Replacements in an antibody Fv modelled against a TusA family sulfurtransferase

The target was a sulfurtransferase TusA family protein from an unclassified Mesorhizobium, possibly one domain of it: MAGGTAVYDLKGLNCPLPVLKAKKRLARMQPGSRLWLETTDPLAVIDIPAFCSDAGHQLIETAAVSGGHRFLVERGGTI

The starting Fv, numbered sequentially along each chain, was: VH: QVQLVQSGAEVKKPGASVKVSCRASGYNLASYAHSWVRQAPGQGLEWMGWINPVVRIADYSQKLQGRVTMTTDTSTNTVYMELRTLQSDDTAVYYCARVQRRLLDLGKVEERDVWGQGTTVTVSS VL: DVVMTQSPLSLPVTLGQPASISCRSSQSLLDGIGNSYLNWFQQGPGQSPRRLIYKASNRDSGVPDRFSGSGSGTDFTLKISRVEAEDVGVYYCMQSLSLTFTFGGGTKVEIK

The two are predicted to dock like this:
Amino acid sequence: MAGGTAVYDLKGLNCPLPVLKAKKRLARMQPGSRLWLETTDPLAVIDIPAFCSDAGHQLIETAAVSGGHRFLVERGGTI
Amino acid sequence: QVQLVQSGAEVKKPGASVKVSCRASGYNLASYAHSWVRQAPGQGLEWMGWINPVVRIADYSQKLQGRVTMTTDTSTNTVYMELRTLQSDDTAVYYCARVQRRLLDLGKVEERDVWGQGTTVTVSS
Amino acid sequence: DVVMTQSPLSLPVTLGQPASISCRSSQSLLDGIGNSYLNWFQQGPGQSPRRLIYKASNRDSGVPDRFSGSGSGTDFTLKISRVEAEDVGVYYCMQSLSLTFTFGGGTKVEIK
């Protein structure tokens, strides 16, 4: 059974669009659930961590991939 | 008060290395990326690279790739820049600067600019 | 790398007169939502650089309103409406759209 973490493809988007789209997607997710963000804009390594810190999400992992980076984000906050 | 304080001036011979320290106070260094910028006598500003401890990435200008290493020590709230195989044209003032976090809530006041006082490195035979 | 070209290299001005500095980038500095990531820095003699303008036209905290930035994409201008003695120094544009943050060659402002 495939039950892996969802991947949000944000490749080819210039900053700040990956963060703005990730923000909207994460707002609809349950707290504690996780999402991979895949990006190609080099500035995502500044924007994604700053967004996670400001929004109270947890940045679990960052990895280099072909042509960019991927970020594992855990939706934070209890409402 | 937020500030960056750098180590003192250094005189080096060609072929040596230099390691400049930059200590942050008033904020957690681990929460920001930091750049290094140098300025040769009578010349403009040259970006050298940056280190981002949040994502554990360092990236260097292509000109300096292979000769420069940037590291952090979170226990002393300090960032370091080491430049190896020094040449006379590496004589410069070396600045550290905090990379501003980009604010995503449009129209809000951005965090202020934070620079160290500069460290003079002289490379002479 | 994004190449930043400033003009003029030297700008002698009379106190109280306006000054204008030009900066051109080899690539567009527009981000994905239309902001231009062009910064202006001021460096007084023997001092560290100080940012004056970010995102082409936004003054940093504590920067006098006689400084203004304009332009978009590839062509940018810094204006000083009335030059004061404290404005002497070298002015740099810098792009921050790409991580290889590159500076213009600088413009030396002097009182004549």

Binding was never measured, and every structure and outcome here came from computational prediction.

After VL G32L and VL L99S, the binder was predicted to hold the target more loosely than the starting design did. In CDR-L1, Gly32 had made a backbone hydrogen bond with the target's Cys15, while Leu99 in CDR-L3 had rested against the target's Pro42, Leu43 and Ile46. Serine offers little to such a nonpolar patch, but the mutant could not be placed reliably, and neither replacement could be singled out.

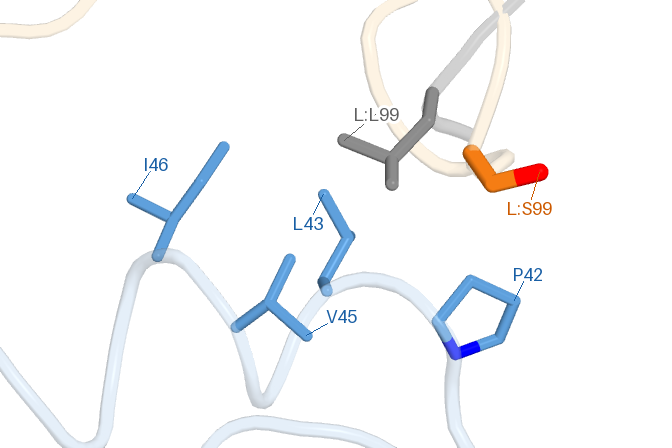
VL L99S, overlaid on the earlier pose, near target Pro42, Leu43 and Ile46, with the old side chain gray, the new one orange and target residues blue. Here and below, any dashes link polar atoms that lie close in one sampled model; the description keeps to bonds found in a majority of the models.

The next mutant carried VH L104D and VL L99W, and predicted binding was impaired. Leu104 in CDR-H3 had lain against the target's Pro16 and Val19, where a charged aspartate would be costly to bury. Tryptophan may also have been too bulky for the patch under VL Leu99. With no dependable pose, both explanations remained guesses.

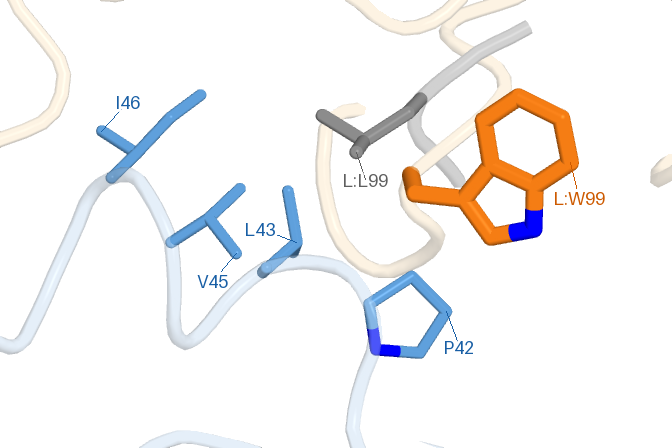
VL L99W beside target Pro42, Leu43, Val45 and Ile46.

The computed effect of VH I57T with VL L97Y was a reduction in binding relative to the starting design. Ile57 in CDR-H2 had covered the target's Val45 and His69, whereas Leu97 in CDR-L3 had only grazed the target's Leu43. Threonine is smaller and more polar than isoleucine, which may have mattered, but the mutant's placement was too uncertain to tell.

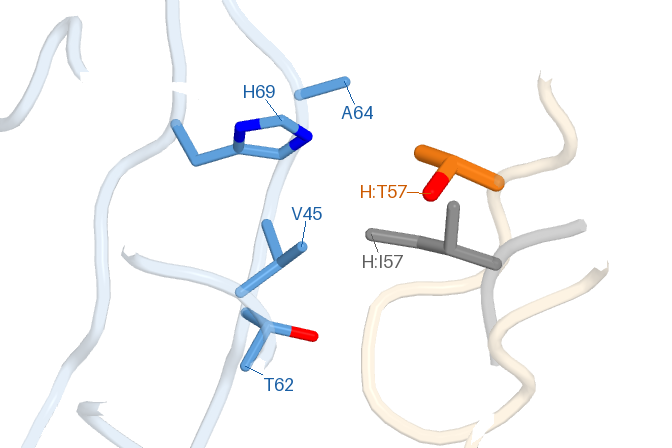
VH I57T near target Val45, Thr62 and His69.

The mutant with VH R102Y and VL S96L outperformed the starting design in predicted binding, and both replacements were kept. Arg102 in CDR-H3 had contacted the target's Ile46 and formed a salt bridge with its Asp47, while the tyrosine lay against target Phe51 instead. VL Leu96 lost the serine's faint contact with target Leu43.

Nearby, VH Tyr32 and Ala33 gained contacts with target Ala50 and Ile46, respectively, and VH Arg101 moved from target Ala50 and Ser53 to Leu43. This wider nonpolar contact may have outweighed the lost salt bridge.

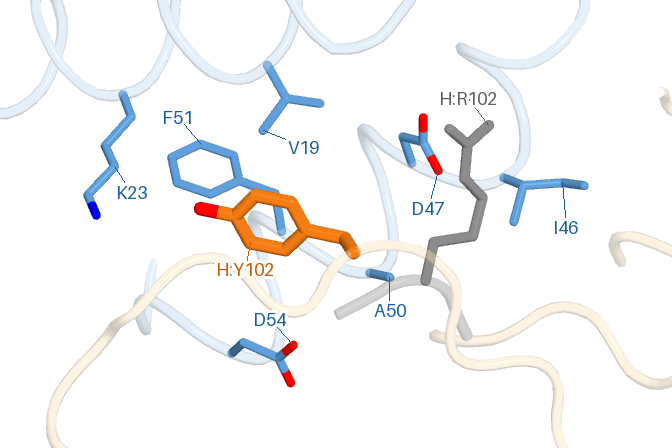
VH R102Y among target Ile46, Asp47, Ala50 and Phe51.

With VH Y32R, the modelled binder held on more tightly than the best design so far, and the arginine was carried forward. Tyr32 in CDR-H1 had touched Ala50 and Ser53 on a target helix and hydrogen-bonded to Ser53 and Asp54. Arginine kept the Ala50 contact and formed a salt bridge with Asp54, suggesting that a positive charge suited this acidic spot better than a hydroxyl did. VL Phe101 also reached target Leu43, although CDR-H2 lost some contact with target Val45 and His69.

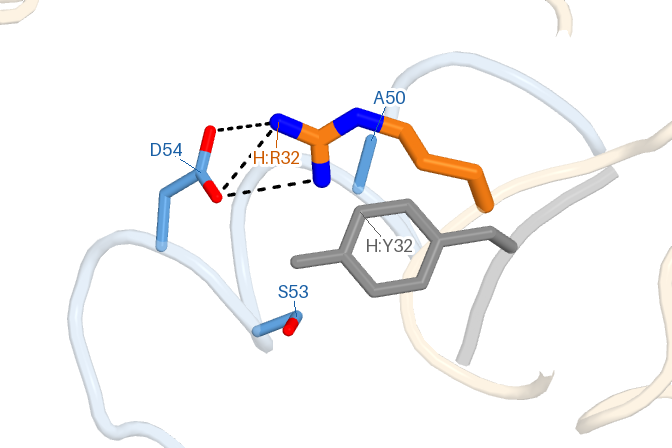
VH Y32R facing target Ala50, Ser53 and Asp54.

Combining VH R32H with VL L96Y severely impaired predicted binding. Histidine is shorter than arginine and mostly uncharged, so it was unlikely to sustain the salt bridge with target Asp54. VL Leu96 had been at the fringe of target Leu43, where tyrosine might have crowded its neighbours. No trustworthy pose emerged to separate these possibilities.

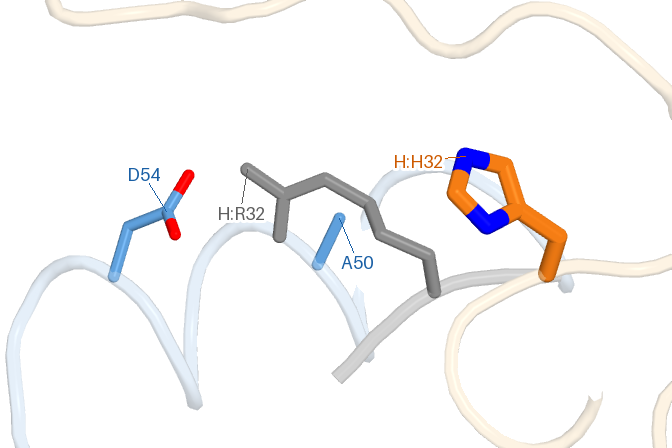
VH R32H near target Ala50 and Asp54.

Judged against the best design so far, VH R101L with VH D105N reduced computed binding. Arg101 in CDR-H3 had by then paired with the target's Asp47 while also contacting its Leu43 and Ile46. Leucine preserved the nonpolar contacts but could not supply the charge. Asp105 had touched target Leu20 and made a backbone hydrogen bond to Lys23, whereas Asn105 turned toward target Pro16 and hydrogen-bonded to Asp47. That neutral bond may have been a poor substitute for the salt bridge, and VL Phe101 also lost its hold on target Leu43 and Ile46.

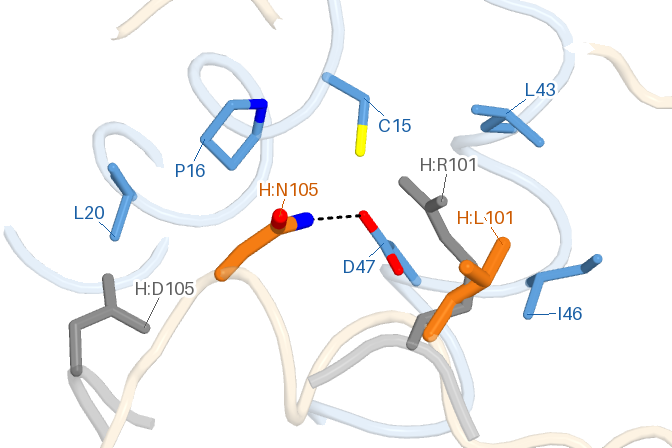
VH R101L and D105N with target Pro16, Leu20, Leu43, Ile46 and Asp47.

The VH Q100N and VH Y102H mutant was predicted to surpass the best design so far, and it took that place. Neither CDR-H3 position had a stable target contact immediately before or after, so the benefit was probably indirect, perhaps through loop shape. VH Leu104 gained contacts with target Val19 and Leu20, VL Tyr37 reached target Cys15, and an unfavorable approach of VH Glu111 to target Asp54 disappeared. In exchange, VL Gly32 lost its backbone bond to Cys15, and VH Arg32 left target Ala50.

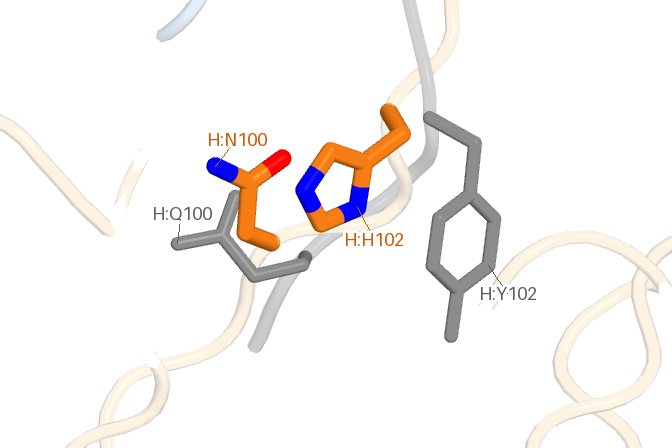
VH Q100N and Y102H, with no target residue close enough to be drawn.

After VH W50V and VH N52I, the binder was expected to hold the target about as tightly as the best design so far, and the pair was not adopted. In CDR-H2, Trp50 had covered the target's Val45 and Ile46, while Asn52 had touched its Pro49 and hydrogen-bonded to the Val45 backbone. Val50 made no lasting contact, but Ile52 took over Val45 and Ile46. Covering that patch apparently mattered more than which residue did so.

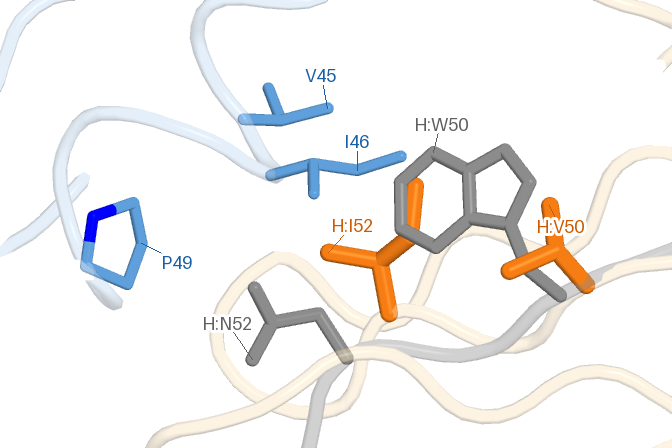
VH W50V and N52I beside target Val45, Ile46 and Pro49.

Making the reversion VH R32Y impaired predicted binding. Tyrosine again contacted target Ala50 and Ser53 and hydrogen-bonded to Ser53 and Asp54, at the cost of the Asp54 salt bridge. Contacts around CDR-H2 also rearranged, and VH Ala33 left target Ile46. Arginine had now beaten tyrosine in two backgrounds, strengthening the case for charge pairing here.

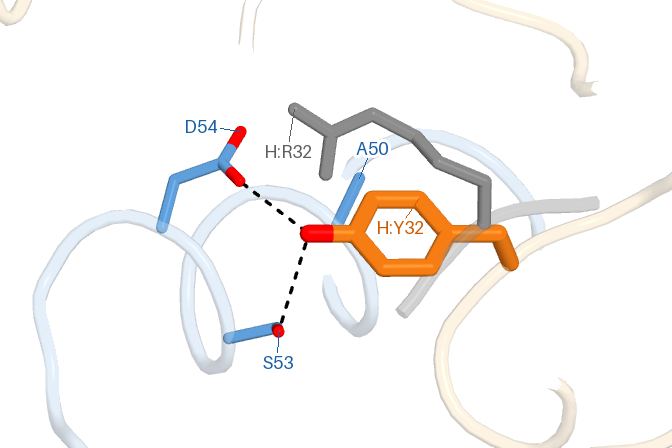
VH R32Y facing target Ala50, Ser53 and Asp54.

The modelled effect of VH V99T was weaker binding than in the best design so far. Val99 in CDR-H3 had just brushed the target's Ile46, and threonine made no consistent contact. Since the two side chains are similar in shape, the result suggested that a hydroxyl was unwelcome at this nonpolar edge.

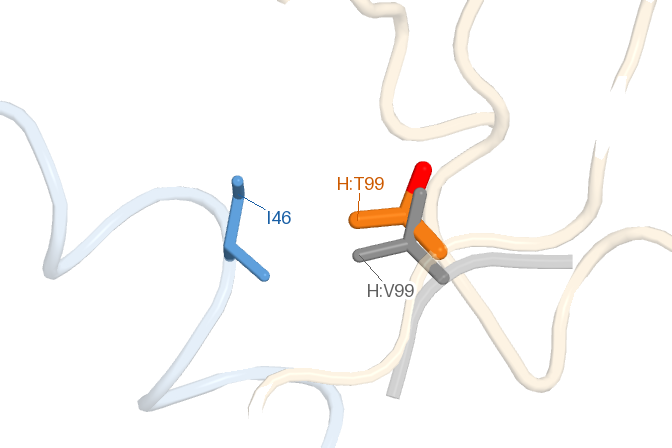
VH V99T near target Ile46.

The mutant with VH V99I and VL L30K outdid the best design so far in computed binding, and both replacements were retained. Ile99, like valine, only skimmed target Ile46, and neither leucine nor lysine at position 30 in CDR-L1 engaged the target steadily. VH Val55 took over from VH Asn52 against target Pro49. These small shifts did not explain the gain.

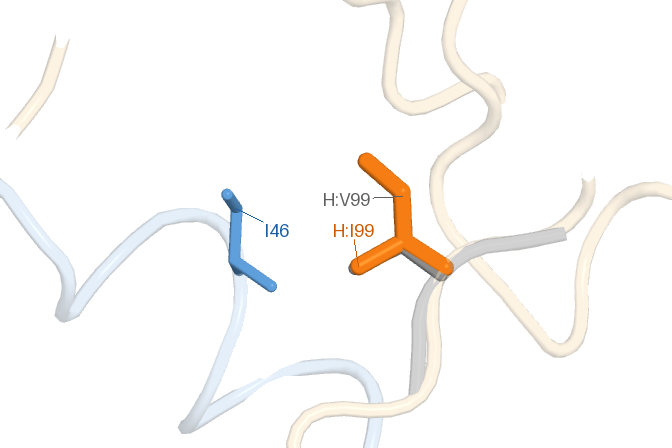
VH V99I near target Ile46.

After VH V54M and VL D31L, the binder was predicted to hold on far more loosely than the best design so far. Val54 in CDR-H2 had contacted the target's Pro49 and Leu59, and methionine extended to Ser53 as well. Asp31 in CDR-L1 had sat against the target's Cys15 and Pro16, whereas leucine moved to its Asn14 and Pro42, with a backbone hydrogen bond to Asn14. The whole pose shifted, and target Leu43, Val45 and Ile46 lost their respective contacts with VH Arg101, Ile57 and Ala33. The new contacts seemingly could not make up for this displacement.

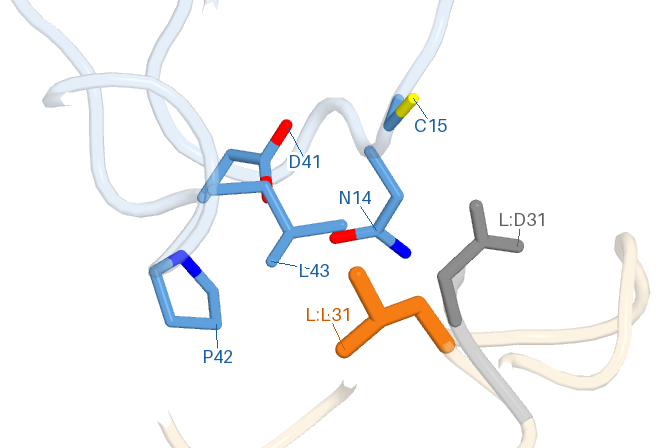
VL D31L near target Asn14, Cys15 and Pro42, with the earlier binder overlaid on the new pose.

The binder was next changed by VH V54A and VL G32A, which enhanced predicted binding and were both kept. Ala54 retained only light contact with target Pro49 and Leu59, and VH Lys108 left target Asp54. VL Gly32 had been only loosely touching target Cys15 and Pro16, but Ala32 restored the backbone hydrogen bond to Cys15 and reached target Leu17. Alanine may have steadied CDR-L1 without the bulk of the leucine tried earlier, although its contribution was not isolated.

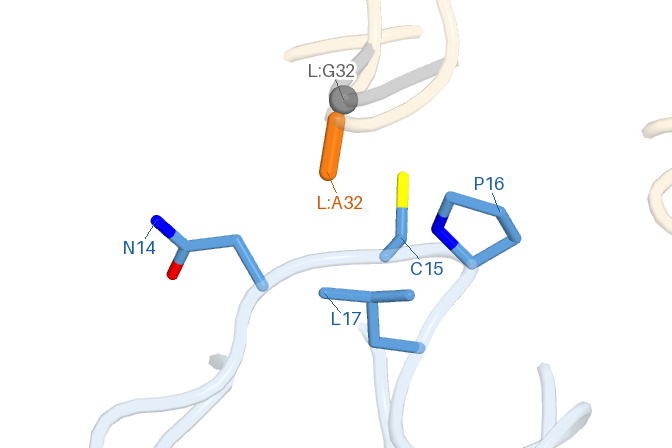
VL G32A beside target Asn14, Cys15, Pro16 and Leu17.

Against the best design so far, VH R101N with VL D31E caused a large reduction in computed binding. Asn101 lost both the salt bridge to target Asp47 and the contact with target Leu43, and VH Leu104 came away from target Val19 and Leu20. VL Glu31 kept the aspartate's contacts with target Cys15 and Pro16, making the loss of arginine the likelier cause.

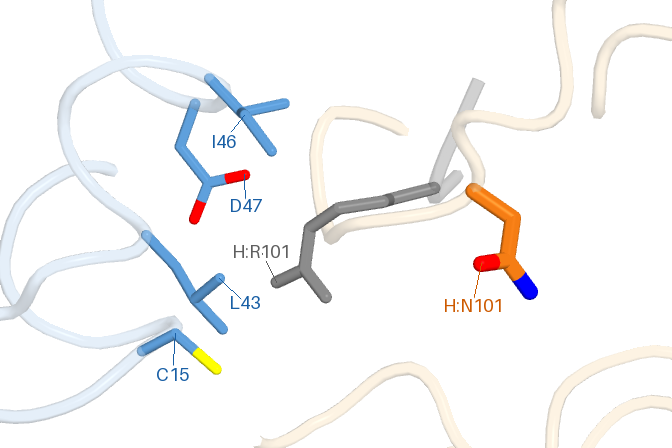
VH R101N near target Leu43, Ile46 and Asp47.

The best design overall was the one reached with VH V54A and VL G32A. It had a confidently modelled interface and was predicted to bind far better than the start. It carried VH Y32R, V54A, V99I, Q100N and R102H, with VL L30K, G32A and S96L.

Its sequence was: VH: QVQLVQSGAEVKKPGASVKVSCRASGYNLASRAHSWVRQAPGQGLEWMGWINPAVRIADYSQKLQGRVTMTTDTSTNTVYMELRTLQSDDTAVYYCARINRHLLDLGKVEERDVWGQGTTVTVSS VL: DVVMTQSPLSLPVTLGQPASISCRSSQSLKDAIGNSYLNWFQQGPGQSPRRLIYKASNRDSGVPDRFSGSGSGTDFTLKISRVEAEDVGVYYCMQLLSLTFTFGGGTKVEIK

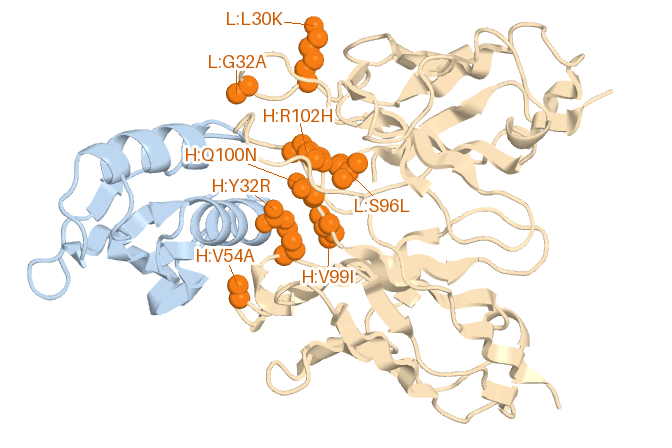
The final complex, with the target pale blue, the binder pale orange and side chains that differ from the start as orange spheres.

The predictions favored broad nonpolar coverage of this target, with positive charges facing its aspartates. Arginine at VH 32, paired with target Asp54, had the clearest support. VH Arg101, paired with target Asp47, was also favored, though it was only ever replaced alongside another residue.

The target's Leu43, Val45, Ile46 and Pro49 drew hydrophobic side chains, supplied by VH Ala33, Trp50, Val55 and Ile57 and by VL Leu99 and Phe101. VH Leu103 and Leu104 together covered a second patch that included target Pro16, Val19, Leu20 and Phe51. Along target Cys15 to Leu17, the favored arrangement was VL Asp31, a small Ala32 bonding through its backbone, and a hydrophobic Ile33.

The predictions argued against removing either arginine or making VH 99 polar. With less certainty, because the replacements came in pairs, they also disfavored polar residues at VH 57, VH 104 and VL 99, leucine at VL 31, and bulky side chains at VH 54, VL 32 and VL 99.